# Mutating an antibody Fv against a SpoVT-AbrB domain-containing protein

Target, from Oceanobacillus: MIFLKKVRASDKSGIINLPKKERTKFGFEPGTLLEIHLKGKEIWIYHSGLDDKKNQRYVSTKGSITIPAEFRRLLGITEPTPLSLYVDIEKEAFILKKD

Starting heavy and light chains, each numbered sequentially: VH: QVQLVQSGAEVKKPGSSVKVSCKASGYKIILAALHWVRQAPGQGLEWIGYISPVFRTTEYNQKFKDKATITADESTNTAYMELSSLRSEDTAVYYCARLIPRFQYWGQGTLVTVSS VL: DIQMTQSPSTLSASVGDRVTITCSASSSVDVLHWYQQKPGKAPKLLIYTDNKLASGVPARFSGSGSGTEFTLTISSLQPDDFATYYCHQREVPPYTFGQGTKVEVK

Computed backbone of the complex, before any changes:
Amino acid sequence: MIFLKKVRASDKSGIINLPKKERTKFGFEPGTLLEIHLKGKEIWIYHSGLDDKKNQRYVSTKGSITIPAEFRRLLGITEPTPLSLYVDIEKEAFILKKD
Amino acid sequence: QVQLVQSGAEVKKPGSSVKVSCKASGYKIILAALHWVRQAPGQGLEWIGYISPVFRTTEYNQKFKDKATITADESTNTAYMELSSLRSEDTAVYYCARLIPRFQYWGQGTLVTVSS
Amino acid sequence: DIQMTQSPSTLSASVGDRVTITCSASSSVDVLHWYQQKPGKAPKLLIYTDNKLASGVPARFSGSGSGTEFTLTISSLQPDDFATYYCHQREVPPYTFGQGTKVEVK
Repeated sequence: MIFLKKVRASDKSGIINLPKKERTKFGFEPGTLLEIHLKGKEIWIYHSGLDDKKNQRYVSTKGSITIPAEFRRLLGITEPTPLSLYVDIEKEAFILKKD
Repeated sequence: QVQLVQSGAEVKKPGSSVKVSCKASGYKIILAALHWVRQAPGQGLEWIGYISPVFRTTEYNQKFKDKATITADESTNTAYMELSSLRSEDTAVYYCARLIPRFQYWGQGTLVTVSS
Repeated sequence: DIQMTQSPSTLSASVGDRVTITCSASSSVDVLHWYQQKPGKAPKLLIYTDNKLASGVPARFSGSGSGTEFTLTISSLQPDDFATYYCHQREVPPYTFGQGTKVEVK
């Protein structure tokens, strides 16, 4: 797990930007459906190979993704809350942690 | 089981067009970008572009921007690539592929032959 | 565009040989993929993210390198390994391939 940068979820919509370099490495072009999974206090963002729809979101045309409101509520994430973005190269995932 | 099955070989005259299909089974094409890659006889691989089927947005290698048009039909789970104004240099095997490293799949290829 | 240049273009080898293929990028890339292709078949992902083996790929294959210089190694060549190998960058469009290295029977 490698630290990338500090981020904030945008305003009321819970949008975060995925860095282009890393999302391109994983094949997460715009229109890729990613699973968003809450594991303890970490939010994992990855492609599962499945089309199970519960907590899946598309990478937007601008390379962003929406974090489910349920996960933001469970972790107490609001607009000013600082988050740390990590990657796991082996699992080809982005990981968000609350600071 | 995920498969990408492409349409059969085509023989075309210079100046004509061809439309190659790529039908997915075992997954919905709206889950990821679908790429097109070509290989001329005895030559290497060239990336043509991709489509994001859910947004119907495309990215092209500039070399192919006026040659190739990539589309998708979500209802039939099929992607298409149309090549226009065919020339003998367009003779190649054309592949569709899903290029997510852990979930990567390639079509069998479609030979397009442009007879001079 | 990032040019990917492989060396050698063709390599004659015998079963049991150690085979080394290099890939040079015209500018730095953080991630390189390797493909294997046999005649009449689609390319097959061999190594992704520089050094990770794709599913079902034997341990005799390894990848190394960073920046602009990358290497594919086959530690002991087997009959199934006679094929053409391509490096590929997928960081900056257009997503370019190397010109290929054909590994053939000596």

All structures here are computed, and every outcome reflects a predicted interface score rather than a measured affinity.

## Trial 1: heavy p.Val54Lys + p.Phe55Tyr

This CDR-H2 pair is predicted to bind more tightly than the starting design and becomes the reference. Heavy Lys54 lies against target Gly31 and Tyr58, as valine did. Heavy Tyr55 keeps the ring's contact with target Pro30, Gly31, Ser60 and Thr61, and adds a hydrogen bond to the Val59 backbone. The new hydroxyl plausibly explains the gain, although neither mutation is tested alone.

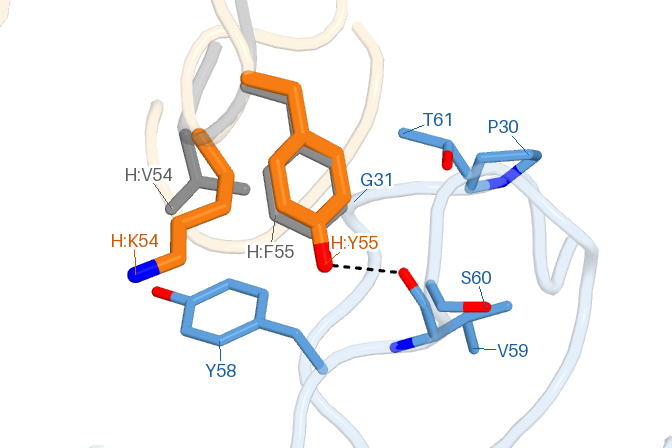
Heavy p.Val54Lys + p.Phe55Tyr near target Gly31, Tyr58 and Val59, with old side chains gray, new ones orange and target residues blue. Each close-up shows one of several predicted models, with close polar atoms joined by dashes; some don't hold up in repeat predictions, and the text doesn't count them.

## Trial 2: heavy p.Phe103Ile + light p.Arg90Lys

The variant is inferior to the reference by the score. In CDR-H3, heavy Phe103 rests on target His47 and Ser48, whereas the shorter isoleucine makes no lasting contact. In CDR-L3, light Lys90 preserves arginine's salt bridge to target Glu29, though with fewer hydrogen-bond donors. Either change could carry the cost.

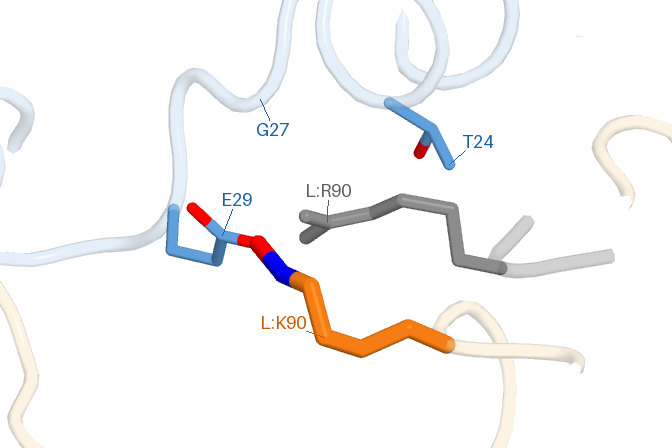
Light p.Arg90Lys beside target Thr24, Gly27 and Glu29.

## Trial 3: heavy p.Tyr50Glu + p.Tyr55Trp

Predicted binding is far worse, and the complex cannot be modelled reliably, so any explanation rests on the old contacts. Heavy Tyr50 in CDR-H2 touches target Glu29, which a glutamate might repel. Tryptophan at heavy 55 is bulkier than tyrosine and lacks the hydroxyl that can reach the target Val59 backbone.

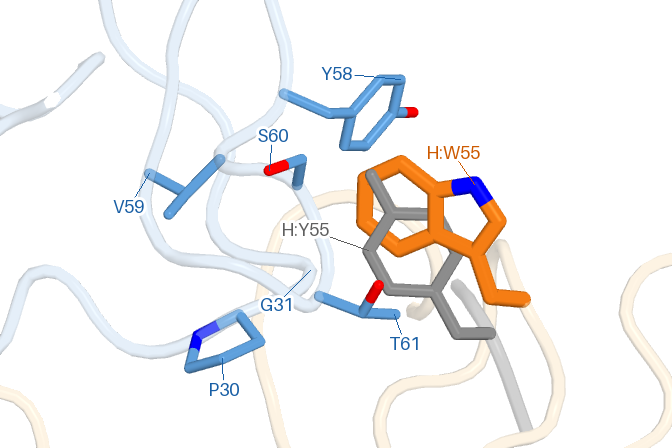
Heavy p.Tyr55Trp with target Pro30, Gly31 and Tyr58 to Thr61.

## Trial 4: heavy p.Leu31Lys + p.Lys54Val

Predicted binding is essentially unchanged, and the reference stays. In CDR-H1, heavy Lys31 retains leucine's backbone pairing and packing with target Leu33. It trades contact with target Asp51 for a salt bridge to Asp52 and a hydrogen bond to the Leu50 backbone. Heavy Val54 covers the same residues as lysine. Elsewhere, salt bridges form, but light Asp30 loses its bridge to target Lys21, so gains and losses may cancel.

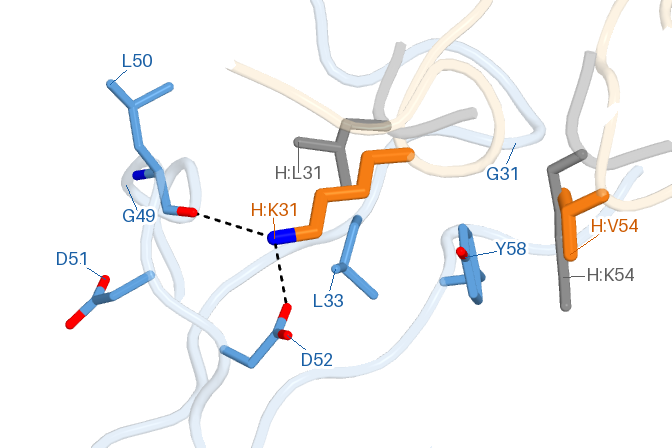
Heavy p.Leu31Lys + p.Lys54Val near target Leu33, Asp52 and Tyr58.

## Trial 5: heavy p.Ser52Ile + p.Tyr55Ile + p.Phe103Tyr

These three mutations are predicted to bind much more weakly. Heavy Ile52 in CDR-H2 touches target Gly31 but cannot make serine's hydrogen bond to the Pro30 backbone. Heavy Ile55 reaches only target Tyr58, and heavy Tyr103 leaves target His47 and Ser48. The pose shifts, breaking the backbone pairing between heavy Leu31 and target Leu33. The CDR-H2 hydroxyls may therefore help hold the whole Fv in register.

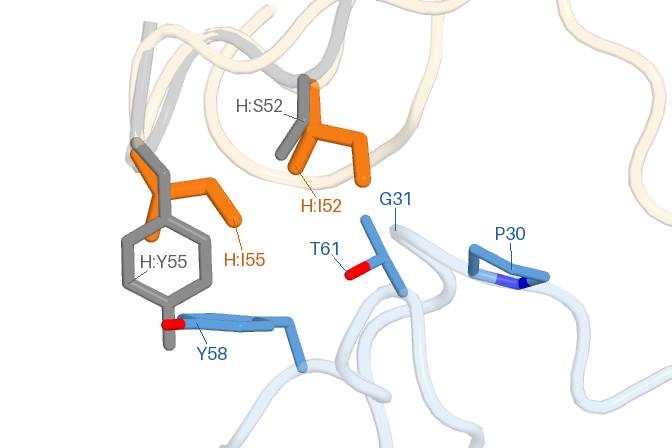
Heavy p.Ser52Ile + p.Tyr55Ile near target Pro30, Gly31, Tyr58 and Thr61, with the old binder laid onto the new pose.

## Trial 6: heavy p.Leu31Lys + p.Ala33Pro + p.Phe103Ile

This variant is predicted to bind far more tightly, and all three mutations enter the reference. Heavy Lys31 again bridges to target Asp52 while pairing with Leu33. At heavy 33 in CDR-H1, alanine's contact with target Glu29 gives way to proline lying against Thr32. Heavy Ile103 again makes no lasting contact, and heavy Val2 now meets target Leu50.

Proline restricts the backbone and may hold CDR-H1 in a shape that suits this target strand. It is a tempting explanation, since the other two mutations have appeared before without a gain, but their partners differed then.

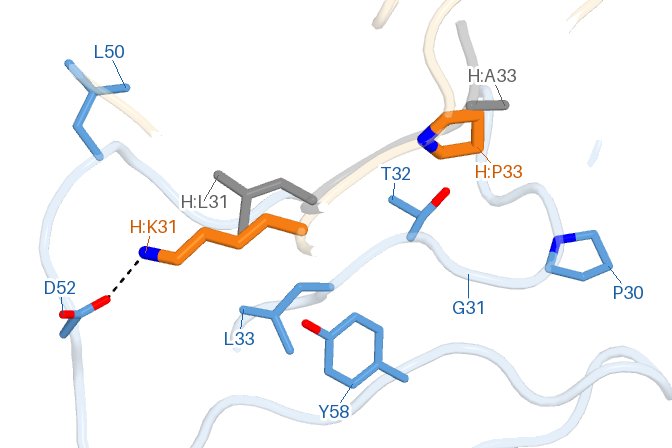
Heavy p.Leu31Lys + p.Ala33Pro near target Thr32, Leu33 and Asp52.

## Trial 7: heavy p.Ile30Trp + p.Tyr55Ser + light p.Lys52Gln

By the score, this combination is far inferior. Heavy Trp30 in CDR-H1 keeps isoleucine's hydrogen bond to target Tyr58, which uses the binder's backbone. Heavy Ser55 loses all of tyrosine's contacts, suggesting that a hydroxyl is little use without the ring that positions it. In CDR-L2, light Gln52 gives up lysine's hydrogen bond to the target Ile89 backbone.

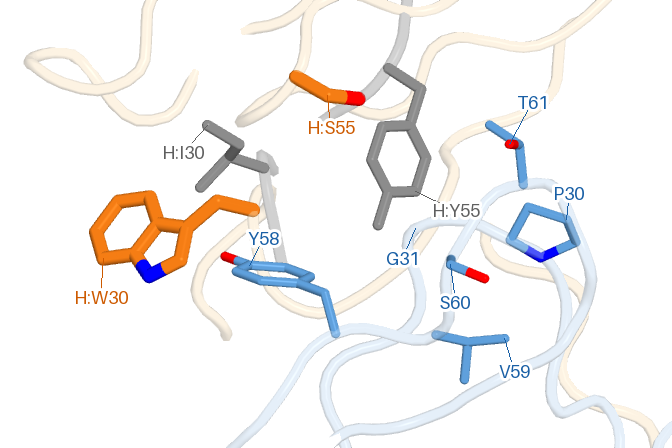
Heavy p.Ile30Trp + p.Tyr55Ser near target Pro30, Gly31 and Tyr58 to Thr61.

## Trial 8: heavy p.Ile30Trp + p.Ile100Ala

The pair is predicted to bind more weakly. Heavy Trp30 again keeps the backbone bond to target Tyr58, with no added contact for its bulk. In CDR-H3, heavy Ile100 sits against target His47, which alanine only grazes, so lost packing is a likely cost. The drop is smaller than in trial 7, suggesting that tryptophan does not explain all of that loss.

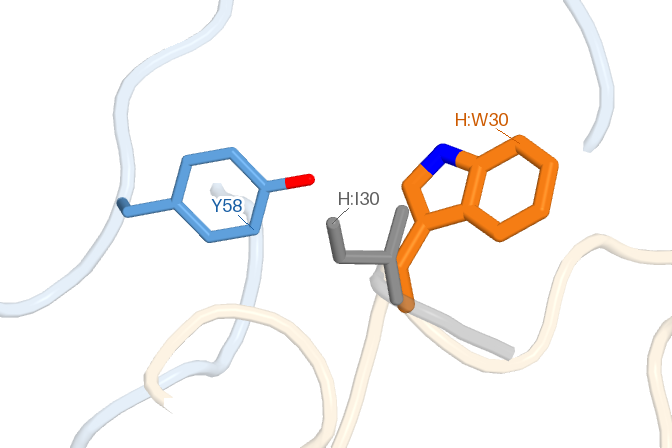
Heavy p.Ile30Trp beside target Tyr58.

## Trial 9: light p.Tyr48Trp + p.Lys52Arg

The prediction barely moves, and neither mutation is kept. At framework position 48 of the light chain, tryptophan makes fuller contact with target Glu92 than tyrosine does. Light Arg52 only brushes target Ile89, without lysine's hydrogen bond. The effects may offset each other, or this region may contribute little.

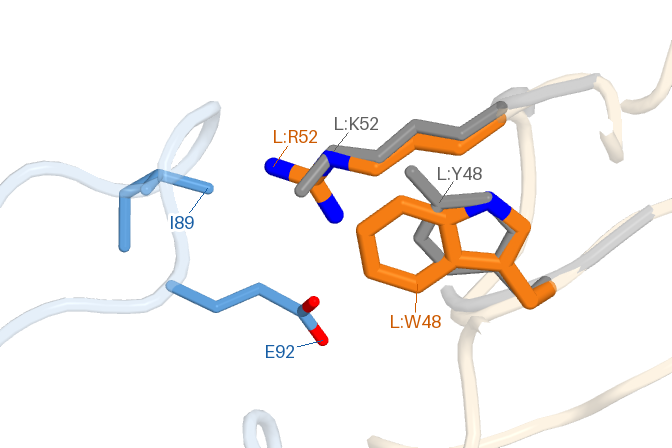
Light p.Tyr48Trp + p.Lys52Arg near target Ile89 and Glu92, with the old binder laid onto the new pose.

## Trial 10: heavy p.Tyr55Thr + light p.Asp30Glu + p.Lys52Arg

A large loss of binding is predicted. The light chain actually gains contacts: Glu30 in CDR-L1 reaches target Lys21 better than aspartate, and Arg52 keeps the bond to target Ile89 while bridging to Glu92. Heavy Thr55, however, abandons the whole patch that tyrosine covers. Given the similar result with serine, the missing ring is the likeliest cause.

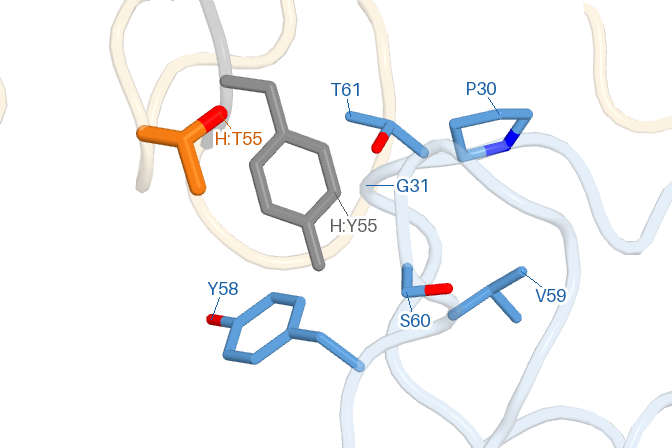
Heavy p.Tyr55Thr near target Pro30, Gly31 and Tyr58 to Thr61.

## Trial 11: heavy p.Ile30Met + p.Tyr55Gln

This pair is predicted to bind much worse. Heavy Met30 preserves the backbone bond to target Tyr58. Heavy Gln55 hydrogen-bonds to the backbones of target Gly31 and Val59, yet no longer covers Pro30, Ser60 or Thr61. Hydrogen bonds from a flexible side chain seem a poor substitute for a flat ring, although methionine may share the cost.

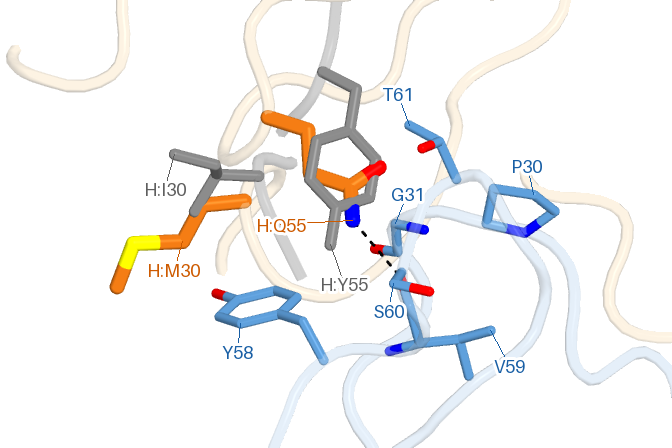
Heavy p.Ile30Met + p.Tyr55Gln near target Gly31, Tyr58 and Val59.

## Trial 12: heavy p.Tyr105Asn + light p.Tyr95Lys

Replacing these CDR3 tyrosines gives a design inferior by the score. Heavy 105 has no lasting target contact before or after, and light 95 only skims target Glu29 as either residue. Heavy Val2 loses target Leu50 while polar contacts appear elsewhere, so the contacts offer no clear explanation. The rings may support the Fv's own structure.

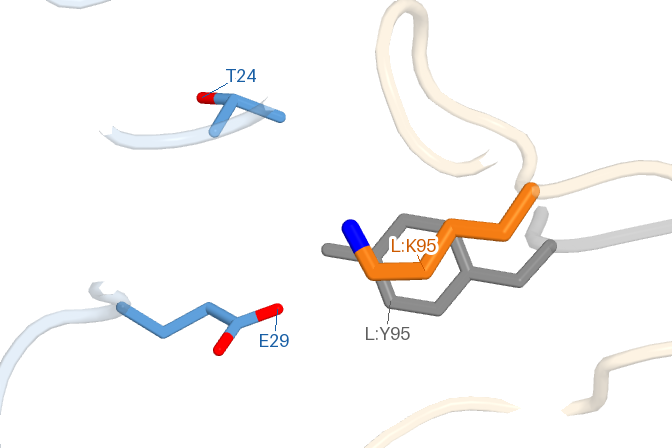
Light p.Tyr95Lys near target Thr24 and Glu29.

## Trial 13: heavy p.Lys31Ile + p.Ser52Trp

The variant is far inferior by the score and yields no dependable model of the complex. Isoleucine at heavy 31 cannot form lysine's salt bridge to target Asp52. Heavy Ser52 lies just beside target Pro30 and Gly31, where tryptophan probably does not fit. Since uncharged leucine at heavy 31 supported a pose earlier, crowding is the stronger suspect.

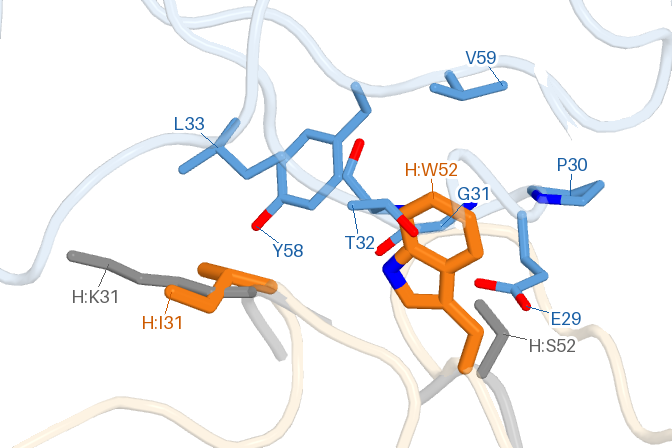
Heavy p.Lys31Ile + p.Ser52Trp near target Pro30, Gly31 and Leu33, with the variant laid onto the earlier design's pose.

## Trial 14: heavy p.Tyr50Asp + light p.Lys52Thr

This design is predicted to bind about as well as the reference, which stays. Heavy Tyr50 now has no lasting target contact, and aspartate puts a like charge near target Glu29. Light Thr52 loses the bond to target Ile89. Both changes look unfavorable but appear tolerated, which cautions against blaming repulsion alone for trial 3.

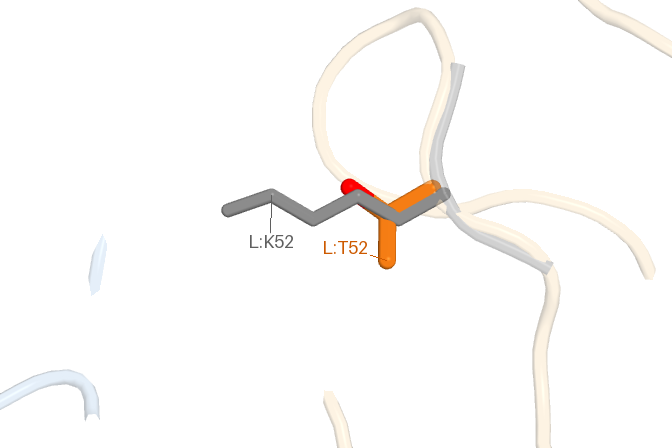
Light p.Lys52Thr, with the old binder laid onto the new pose and no target residue close enough to draw.

## Trial 15: heavy p.Lys54Val + p.Arg56Gly

Tighter binding is predicted, and both CDR-H2 mutations join the reference. Heavy Val54 fits against target Gly31 as well as Tyr58, whereas lysine in the previous reference reaches only Tyr58. Heavy 56 makes no lasting contact as either residue, but glycine may ease the loop's turn beside Tyr55. Light Lys52 also gains a salt bridge to target Glu92. Valine brought no net gain in trial 4, so it cannot be credited alone.

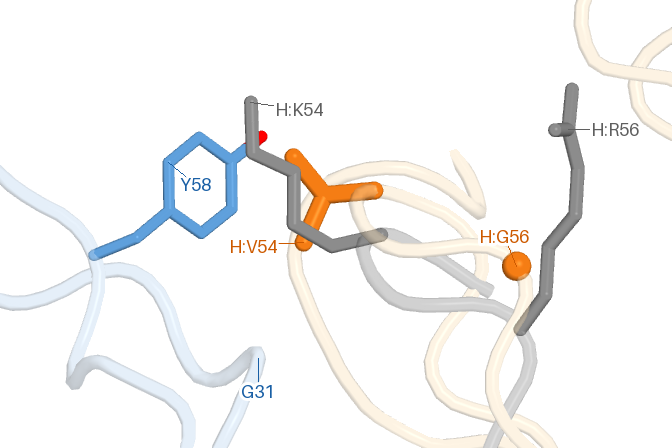
Heavy p.Lys54Val + p.Arg56Gly near target Gly31 and Tyr58.

## Trial 16: heavy p.Ala32Leu + light p.Lys52Tyr

The score places this pair below the reference. In CDR-H1, heavy Leu32 presses on target Thr32, which alanine only grazes. Light Tyr52 lies against target Glu90, giving up lysine's bond to Ile89 and bridge to Glu92. Light Val31 and Thr49 also lose contacts at the target's Thr24 and Lys25 helix. Lost polar contacts or a nudge from the larger leucine could be responsible.

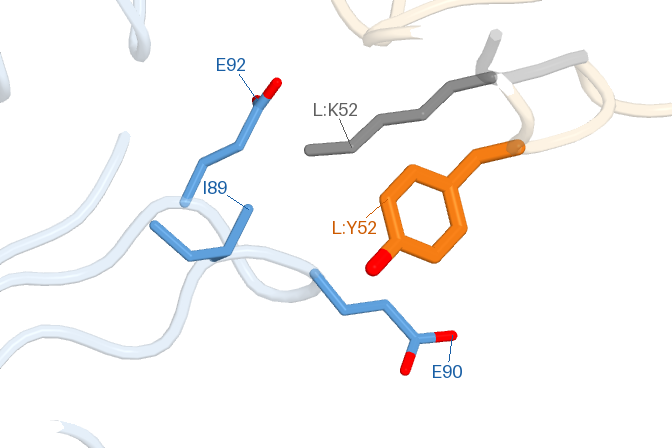
Light p.Lys52Tyr near target Ile89, Glu90 and Glu92.

## Trial 17: heavy p.Pro33Lys + p.Ser52Leu

These mutations are predicted to bind far more weakly, and no trustworthy pose emerges. In the reference, heavy Pro33 nestles against target Gly31 and Thr32, while heavy Ser52 hydrogen-bonds to the Pro30 backbone. Lysine gives up proline's rigidity, leucine removes the hydroxyl, and both probably crowd this close approach.

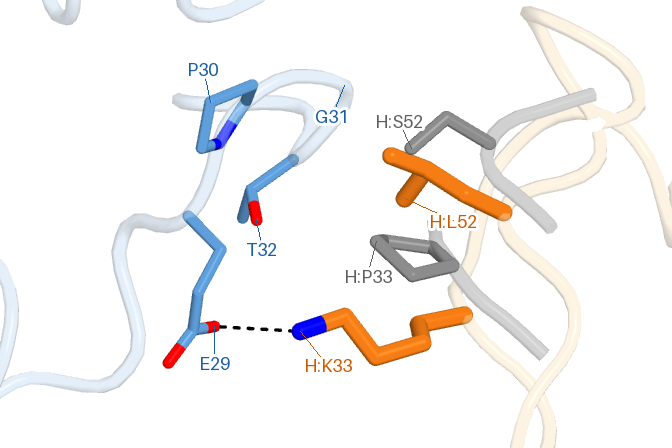
Heavy p.Pro33Lys + p.Ser52Leu near target Glu29 to Thr32.

## The final design

The best design comes from trial 15. It carries heavy p.Leu31Lys + p.Ala33Pro + p.Phe55Tyr + p.Arg56Gly + p.Phe103Ile, with heavy 54 back to valine and the light chain unchanged. It is predicted to bind far better than the start, with a confidently modelled interface.

Final sequences: VH: QVQLVQSGAEVKKPGSSVKVSCKASGYKIIKAPLHWVRQAPGQGLEWIGYISPVYGTTEYNQKFKDKATITADESTNTAYMELSSLRSEDTAVYYCARLIPRIQYWGQGTLVTVSS VL: DIQMTQSPSTLSASVGDRVTITCSASSSVDVLHWYQQKPGKAPKLLIYTDNKLASGVPARFSGSGSGTEFTLTISSLQPDDFATYYCHQREVPPYTFGQGTKVEVK

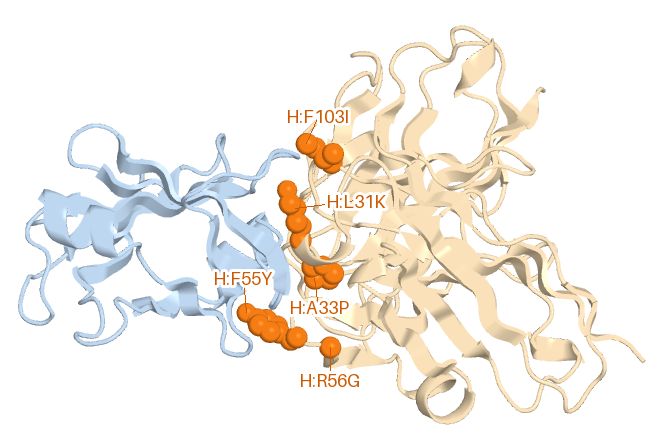
The final complex, with the target pale blue, the binder pale orange and side chains that differ from the start as orange spheres.

## What this target wants from a binder

The predictions favor a close fit of CDR-H1 and CDR-H2 against target Pro30 to Leu33 and Tyr58 to Thr61. The clearest preference is tyrosine at heavy 55, which both covers this surface and bonds to the target Val59 backbone. They also favor a small hydrogen-bond donor, serine, at heavy 52, with compact valine at heavy 54 and glycine at heavy 56.

In CDR-H1, the favored combination has heavy Lys31 pairing with target Leu33 and reaching acidic Asp52, alongside small Ala32 and rigid Pro33. Supporting contacts come from hydrophobic heavy Ile100 on target His47 and positively charged light Arg90 at target Glu29. Light Lys52 reaches target Ile89 and Glu92 but appears more replaceable.

The predictions disfavor larger residues at heavy 52 and trading heavy Tyr55 for a nonaromatic residue or tryptophan: every such variant scores far worse. Trimming heavy Ile100 or removing the tyrosines at heavy 105 and light 95 also looks risky. Because mutations always come in groups, these preferences are inferences, firmest where the pattern repeats with different partners.